Designing a minibinder against an AraC/XylS-type helix-turn-helix protein

The surface we are covering is mostly helical and rich in arginine, with histidine, cysteine and valine side chains lying among the charges. It belongs to an HTH araC/xylS-type domain-containing protein from Luteibacter yeojuensis, and our 84-residue minibinder lays its second and third helices across it. None of these binders has been made or tested, so every structure and outcome is a prediction.

The target sequence: MSGARPGGLGPWRLQIAQQALHPELPAGTAILAAARACGISRVHFSRMFKASMGMSPRRWHLQRRVLHAQRLLETTSASLTDIASQCGFCDQSHFTRVFRRVCHAPPGMWRKAASERLFPTHLEETA

The starting binder: MTREERREFYRRIMEELERLKKRYKKGGIDMDTIEFFVDQAQDEIEERMKQAYKEGRKEDHAFFVDLYDVLLDVKEELEKEEEQ

Co-folded model of the target and the binder:
């Protein structure tokens, strides 16, 4: 890596990169956009981003997409198909596989668990 | 794609990955080079997955979904090797 640069990307480029890595975009599209916004090749962007962030832009972006999906599961009634599309996944099958890997639960179970936290089912007496 | 064509696609990716790992162990390339190859392969697989889904090619679609998942396993292994 470029050992002459503190942290790889400077703070300004890092902020631009993180903003360009939109969680609604497919990974290849988002990473290309981020590299272009930084004015460098995709290969150099990947190396410099990893030097700054400790992980590749693809891995970082995947985490962002999963977080975006979690928020949609928690705050909307959107279908799993719609959420997959809104988070840059090719389809529900792809989304479900990736989500299970990252979150250790299927998206439907995630939504149910989040609903229990926000609107807990209580055996409260009303009398 | 035929069953044989899918197997050949899988073999080509995994054979290139093994070739890169050997070069890494000999000091000819760094881990970032291997990770970039896997990232590029995942980009291609996502594109093929999307096209197979659009065209109703269910066996191709399932194959690419599974292969994407295999490459996620590969990336986890690379991260563990980097920590050593």
């Amino acid at each position: 890596m470029s050992g002459a640069r503190p942290g790889g990307l400077g703070p300004w480029r890092l902020q631009i990169a993180q903003q360009a890595l939109h969680p609604e975009l497919p990974a290849g599209t988002a990473i290309l956009a981020a590299a272009r916004a930084c004015g460098i090749s995709r290969v150099h962007f990947s190396r410099m981003f990893k030097a700054s962030m400790g992980m590749s832009p693809r891995r970082w972006h995947l985490q962002r997409r999963v977080l975006h999906a979690q928020r949609l599961l928690e705050t909307t009634s959107a279908s799993l198909t719609d959420i997959a599309s809104q988070c840059g996944f090719c389809d529900q099958s792809h989304f479900t596989r990736v989500f299970r890997r990252v979150c250790h639960a299927p998206p439907g179970m995630w939504r149910k668990a989040a609903s229990e936290r926000l609107f807990p089912t209580h055996l409260e007496e009303t009398a | 794609m035929t069953r044989e064509e899918r197997r050949e696609f899988y073999r080509r990716i995994m054979e290139e990955l093994e070739r890169l790992k050997k070069r890494y162990k000999k000091g000819g390339i760094d881990m970032d080079t291997i990770e970039f190859f896997v990232d590029q392969a995942q980009d291609e697989i996502e594109e093929r997955m999307k096209q197979a889904y659009k065209e109703g090619r269910k066996e191709d679609h399932a194959f690419f979904v599974d292969l994407y998942d295999v490459l996620l396993d590969v990336k986890e292994e690379l991260e563990k090797e980097e920590e050593q």

We compare each variant with the working design, the best one so far. Changes are always in the binder, and the partners a residue touches are always in the target.

We begin with D32V+F36L+D39Q+D73E. Asp32 forms salt bridges with the target's Arg47 and Lys50, Phe36 rests on Arg42 and Val43, Asp39 lies against Arg58, and Asp73 pairs with Arg101. Predicted binding is greatly reduced, and the model cannot place the binder reliably. Removing acids from beside a basic surface may contribute, but we cannot single out one change.

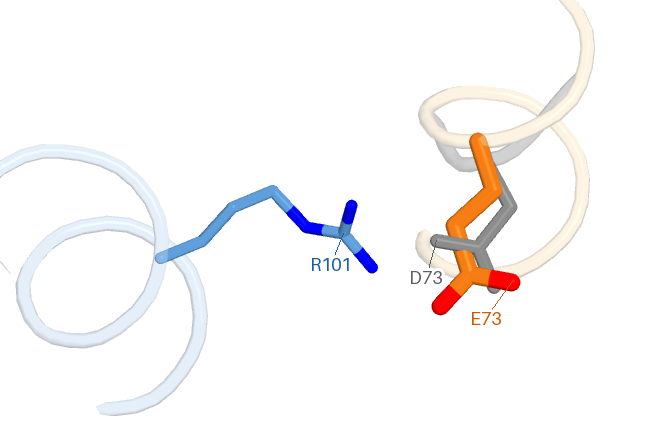
D73E near the target's Arg101, with the variant laid onto the earlier pose and the old side chain gray, the new one orange and target residues blue. These views use one predicted model apiece and draw its polar contacts as dashes; the text goes by what most predictions agree on, which may be fewer bonds.

Next comes M49I+V65I. Met49 touches the target's Cys90 and His94, and Val65 touches Arg97. This variant is predicted to bind more tightly and becomes the working design. Ile49 keeps the Cys90 contact, while Ile65 reaches Ser93 and His94 as well as Arg97. Isoleucine is one carbon larger than valine and plausibly fills that space better, though the two changes share the credit.

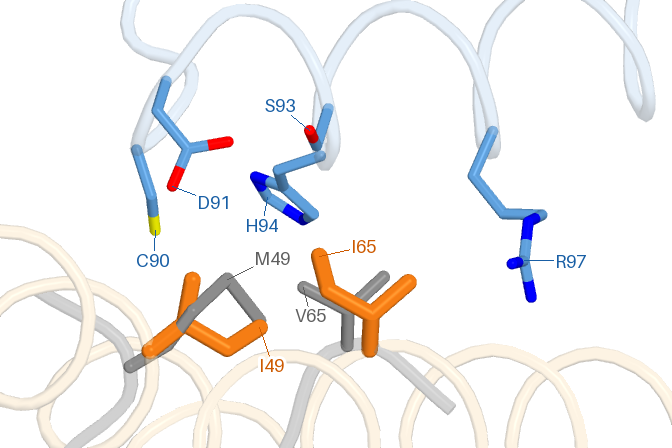
M49I+V65I with the target's Cys90, Asp91, Ser93, His94 and Arg97.

In E46T+I65P+D69G+L72F, Glu46 starts out paired with Arg58 and touching Cys90 and His94. Ile65 covers the patch around His94, Asp69 pairs with Arg97 and Arg101, and Leu72 leans on Arg101. By the model, the variant is far less likely to bind, and no dependable arrangement emerges. Proline and glycine both tend to destabilize helices, so the binder's third helix may be disrupted.

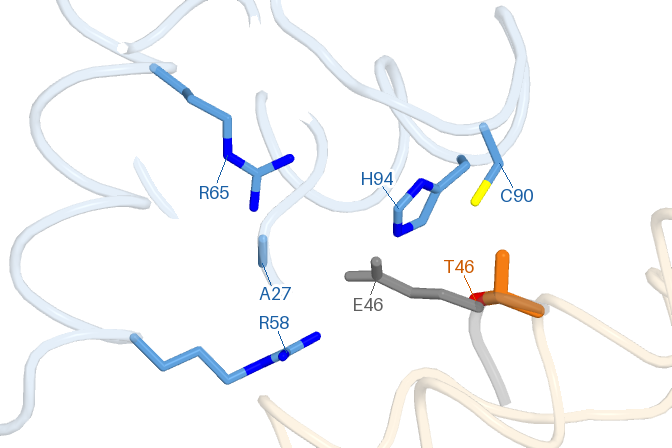
E46T, laid onto the earlier pose, near the target's Arg58, Cys90 and His94.

Y53F+I65V removes the hydroxyl from Tyr53, which lies against the target's Asp91, and shortens Ile65 over Ser93, His94 and Arg97. It is predicted to bind more weakly. Phe53 still meets Asp91, but Val65 no longer reaches Ser93, and the binder's Glu46 and Ile49 come away from Cys90. That fits a preference for isoleucine at 65, although the missing hydroxyl could also matter.

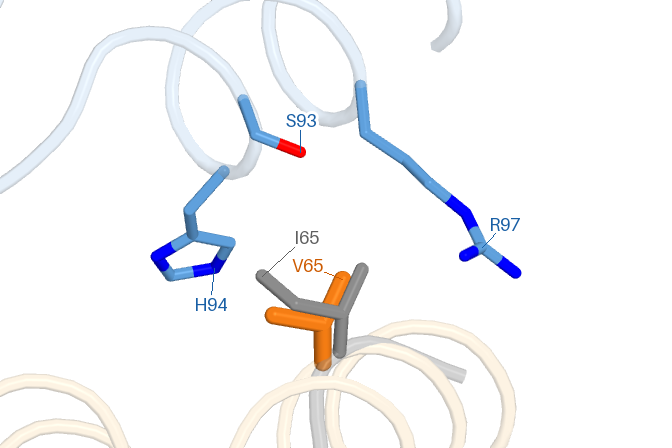
I65V beside the target's Ser93, His94 and Arg97.

Now consider D32F+F36Y. Asp32 pairs with the target's Arg47 and Lys50, and Phe36 contacts Arg42, Val43 and Ser46. Predicted binding is improved, and we carry both changes forward. Phe32 spreads across Val43, Ser46 and Arg47, with Tyr36 alongside on Val43 and Ser46. Covering this patch with rings may be worth more than the lost salt bridges, which water weakens at an exposed surface.

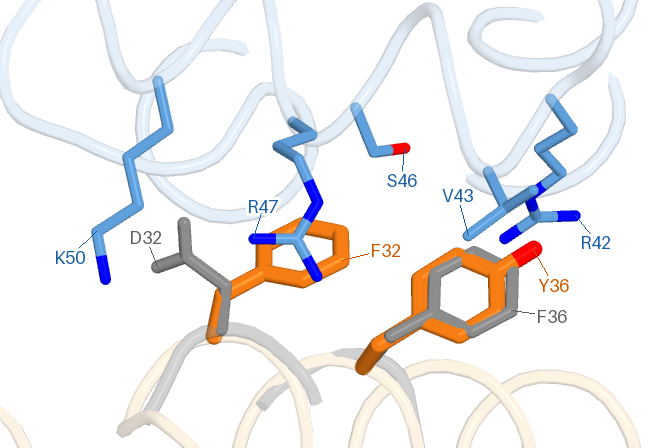
D32F+F36Y with the target's Arg42, Val43, Ser46, Arg47 and Lys50.

E35R+D39E alters Glu35, which pairs with the target's Lys50 and hydrogen-bonds to Ser56, and Asp39, which sits against Arg58. The variant is much less likely to bind, by the model, which finds no trustworthy placement. Arginine at 35 would face a lysine, so repulsion is a reasonable suspect, though the longer acid at 39 may also fit poorly.

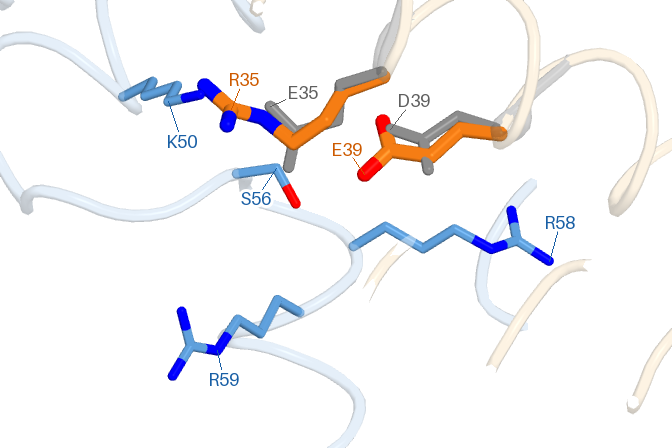
E35R+D39E, laid onto the earlier pose, near the target's Lys50, Ser56, Arg58 and Arg59.

With L72A+E79R, we trim the leucine touching Arg101 and reverse the charge of the glutamate paired with Arg59. Predicted binding is about the same, so the working design stays. Ala72 still touches Arg101, and Arg79 lies against Arg59 despite their like charges. The salt bridge at 79 appears dispensable.

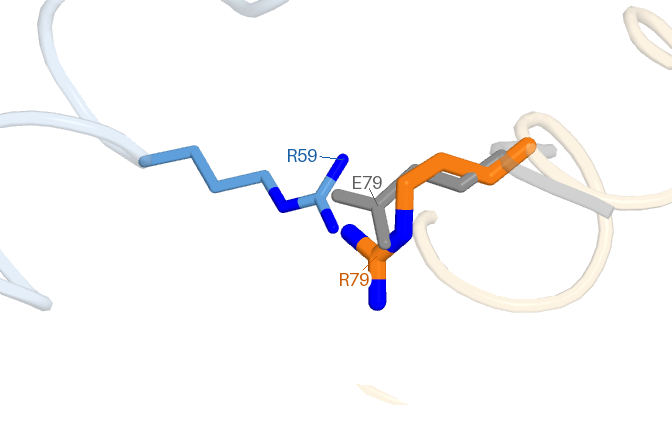
E79R next to the target's Arg59.

D39F+Q40H+K50Y+Y53Q runs along the binder's second helix, where Asp39 meets Arg58, Gln40 grazes Arg42, Lys50 touches Cys90 and Tyr53 touches Asp91. Predicted binding drops sharply, and the binder's position becomes uncertain. The new rings may crowd the interface, but we have no reliable contacts to check that against.

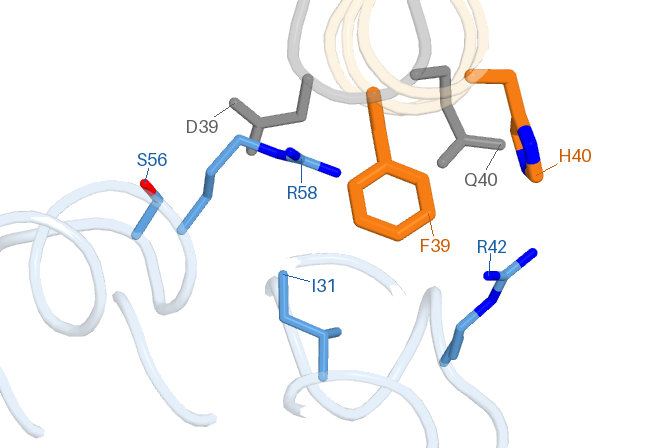
D39F+Q40H near the target's Ile31, Arg42, Ser56 and Arg58.

D30Q+D43K replaces Asp30, a loop residue paired with the target's Arg47, and Asp43, which bridges Arg42 and Arg58. This variant is predicted to bind far more weakly, with no convincing structure for the complex. A lysine between two arginines would turn attraction into repulsion, and neutralizing Asp30 may add to the cost.

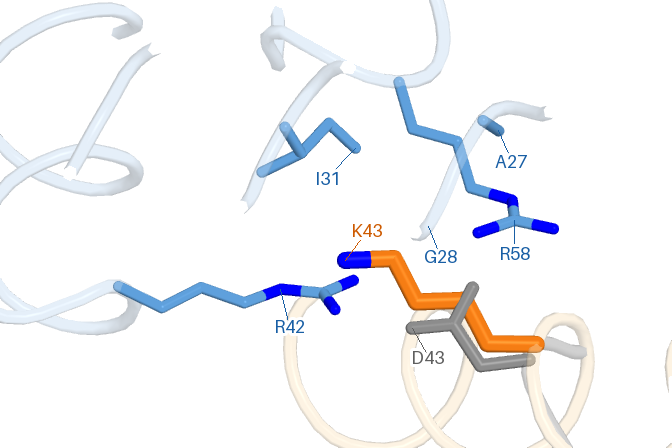
D43K, laid onto the earlier pose, near the target's Gly28, Arg42 and Arg58.

In E35M+Q42Y, the outgoing residues are Glu35, bonded to the target's Lys50 and Ser56, and Gln42, hydrogen-bonded to Arg58. Predicted binding is greatly reduced. Met35 only brushes Lys50, and Tyr42 rests on Arg58, which loses its hydrogen bonds from binder positions 42 and 68. This is another loss involving Glu35, suggesting that its charge matters, though it again changes in company.

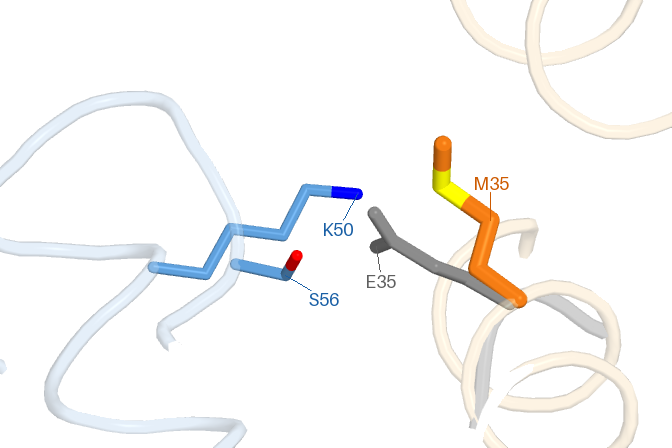
E35M beside the target's Lys50 and Ser56.

E46N+Y53N puts asparagine in place of Glu46, which contacts Arg58, Cys90 and His94, and of Tyr53, which contacts Asp91. The model makes this variant far less likely to bind. Both shorter side chains fall almost out of reach of their partners. The binder's Tyr68 also loses its hydrogen bond to Arg58, and Asp69 its salt bridge to Arg97, so the cost may lie in a wider loosening.

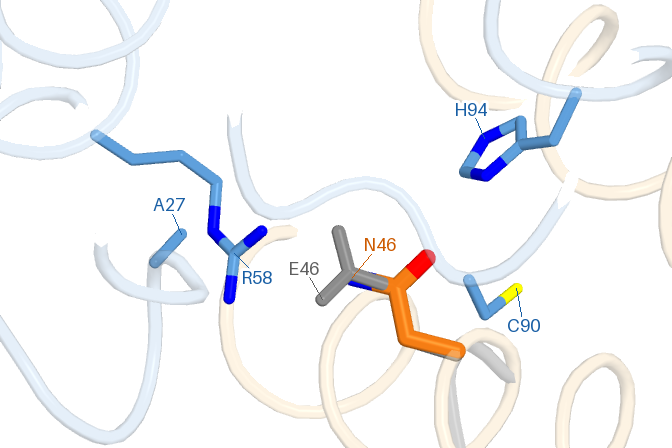
E46N with the target's Ala27, Arg58, Cys90 and His94.

We turn to Q42F+D69V+K75M+E79V. Gln42 hydrogen-bonds to Arg58, Asp69 pairs with Arg97 and Arg101, Lys75 sits near the like-charged Arg58, and Glu79 pairs with Arg59. The variant is predicted to bind more tightly, and it becomes the working design. Phe42 lies on Arg58, Val69 on Arg97 and Arg101, and Met75 and Val79 on Arg59. The binder's Asp39 gains a salt bridge to Arg42 and a backbone hydrogen bond with Arg58. Arginine offers a hydrocarbon stem and a flat face as well as a charge, so nonpolar packing and relief of the lysine's repulsion may both help.

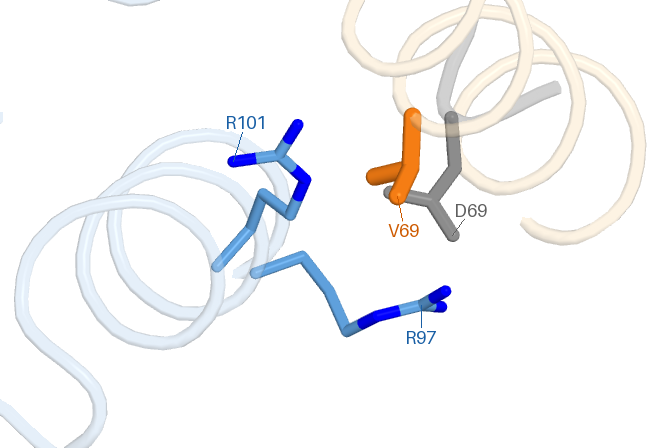
D69V beside the target's Arg97 and Arg101.

D43E+V79W lengthens the acid bridging the target's Arg42 and Arg58 and enlarges the valine on Arg59. Predicted binding is essentially unchanged, and neither change is kept. Glu43 holds both salt bridges and adds a hydrogen bond to the backbone of Gly28, while Trp79 extends to Met55. Extra contact does not automatically bring a predicted gain.

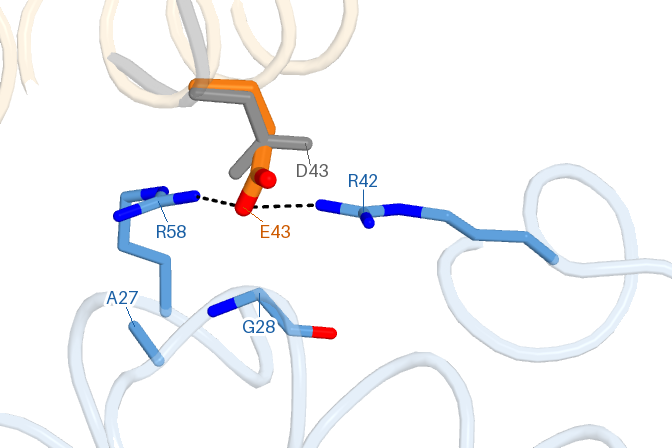
D43E with the target's Ala27, Gly28, Arg42 and Arg58.

D66G+E76D concerns Asp66, paired with Arg97, and Glu76, now paired with Arg59. The variant is about as likely to bind as the working design, which we keep. Gly66 makes little contact, and Asp76 switches to Arg101. Neither original pairing seems essential, perhaps because other residues still cover those arginines.

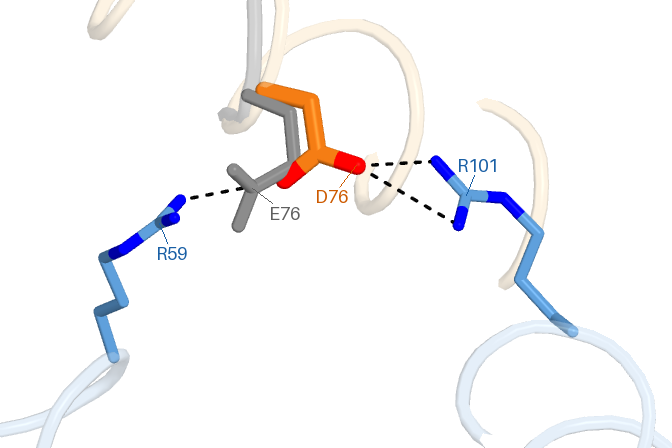
E76D with the target's Arg59 and Arg101.

For Y68F+D73A, the starting contacts are Tyr68 on the target's His94 and Val98, and Asp73 paired with Arg101. Predicted binding hardly moves, so we leave the working design alone. Phe68 keeps both contacts, while Ala73 scarcely reaches Arg101. Tyr68 has already lost its hydrogen bond to Arg58 in this background, so the ring alone probably suffices.

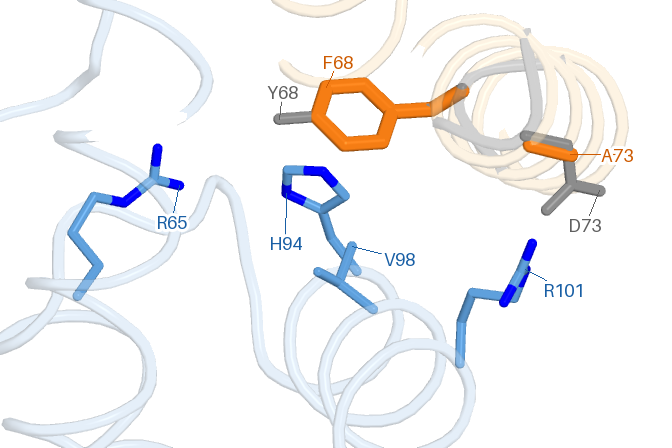
Y68F+D73A with the target's Arg65, His94, Val98 and Arg101.

E46S+H61N changes Glu46, which pairs with Arg58 and touches Cys90, and His61, which hydrogen-bonds to Asp91. There is no appreciable change in predicted binding, and we keep neither. Asn61 preserves the hydrogen bond, but Ser46 gives up the salt bridge and most of the Cys90 contact. So Glu46 is not indispensable here, and the earlier losses involving it may reflect the accompanying changes or the older background.

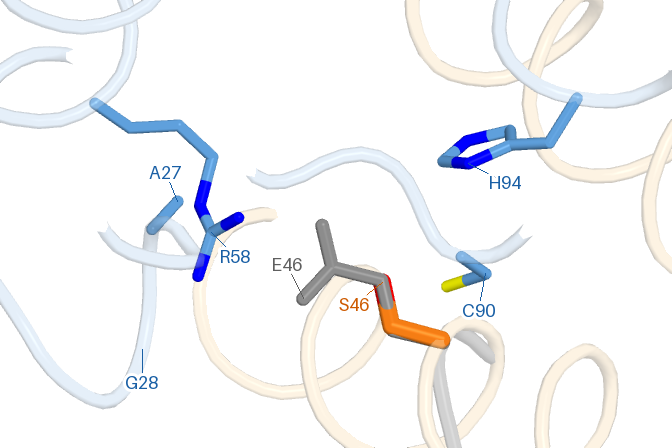
E46S near the target's Arg58, Cys90 and His94.

Take D30Y+E35Y+K50L+L72D. Asp30 pairs with the target's Arg47 and Glu35 with the target's Lys50, while the binder's own Lys50 touches Cys90 and Leu72 now rests on Val98. It is predicted to bind much more weakly. Tyr30 finds no lasting partner, Tyr35 touches the target's lysine without a salt bridge, and Leu50 only skims Cys90. Asp72 pairs with Arg59 and Arg101, but that apparently cannot offset the lost acids and nonpolar contacts.

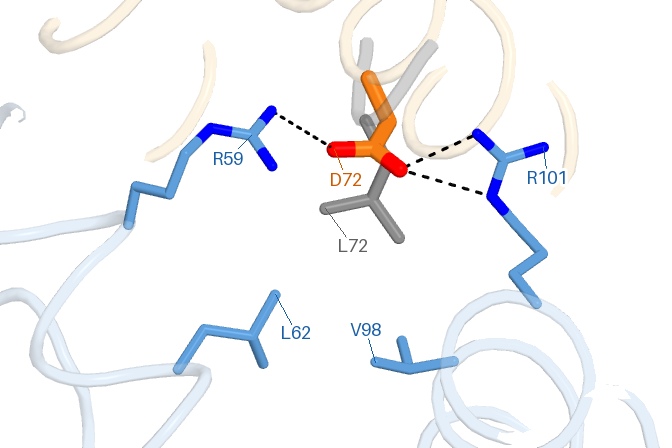
L72D among the target's Arg59, Leu62, Val98 and Arg101.

D43E+D66Y revisits Asp43, between the target's Arg42 and Arg58, and Asp66, paired with Arg97. Predicted binding stays about level, and the working design stands. Glu43 again keeps its salt bridges and reaches the Gly28 backbone, while Tyr66 has no persistent contact. Either acid seems to serve at 43, and 66 looks permissive.

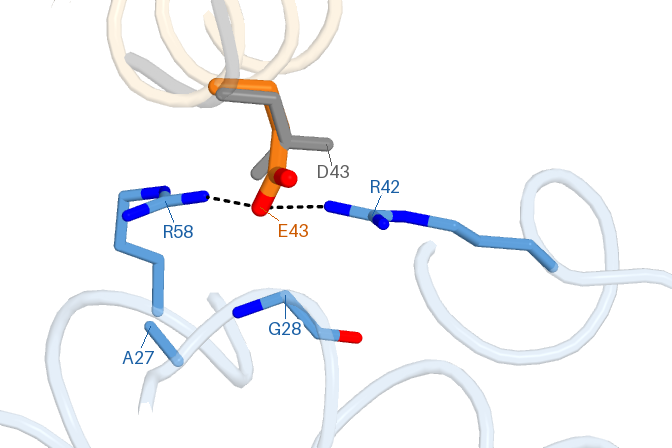
D43E beside the target's Ala27, Gly28, Arg42 and Arg58.

In F32S+D39S+F42L+Y53D, Phe32 begins on the target's Val43, Ser46 and Arg47, Asp39 pairs with Arg42 and Arg58, Phe42 lies on Arg58, and Tyr53 on Asp91. By the model, the variant is about equally likely to bind, and it is not adopted. Ser32 touches only Arg47, Ser39 hydrogen-bonds to Arg58, Leu42 stays against that arginine, and Asp53 sits near the like-charged Asp91. New contacts from the binder's Glu35, Tyr36 and Leu72 may compensate, but the structure does not fully explain this tolerance.

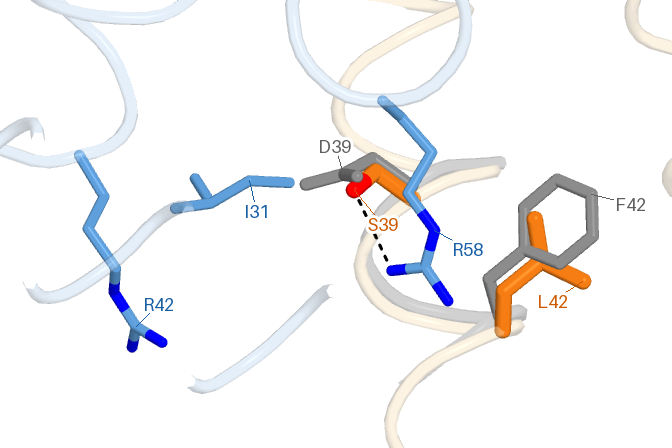
D39S+F42L with the target's Ile31, Arg42 and Arg58.

The best design overall therefore carries D32F+F36Y+Q42F+M49I+V65I+D69V+K75M+E79V. It is far more likely to bind than the starting design, by the model, and its interface is predicted with confidence.

Its sequence: MTREERREFYRRIMEELERLKKRYKKGGIDMFTIEYFVDQAFDEIEERIKQAYKEGRKEDHAFFIDLYVVLLDVMEELVKEEEQ

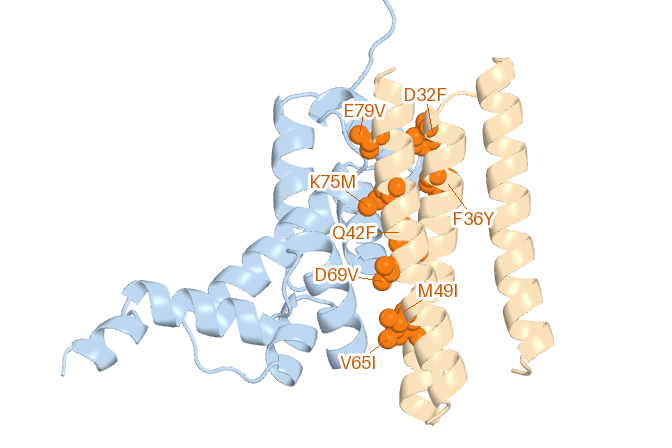
The final complex, with the target pale blue, the binder pale orange and the side chains that differ from the start as orange spheres.

So what does this target want? The predictions favor a binder that combines selected acids with broad nonpolar cover. They favor keeping Asp30 opposite the target's Arg47, Glu35 opposite its Lys50, and aspartate or glutamate at 43 between its Arg42 and Arg58. Every variant that removes one of those charges fares much worse, though always alongside other changes. The acids at 46, 66 and 73 appear more negotiable, and position 39 accepts serine as well as aspartate.

For packing, the predictions favor isoleucines at binder positions 49 and 65 around the target's Cys90 and His94, an aromatic ring at 68 over His94 and Val98, and rings at 32 and 36 over Val43 and Ser46. They also favor nonpolar side chains at 42, 69, 75 and 79 against the target's arginines. These preferences come from grouped changes, and the rings at 32 and 42 can be replaced in at least one combination. What they argue against is positive charge at 35 or 43, proline and glycine introduced together in the third helix, and adding a salt bridge while giving up established contacts.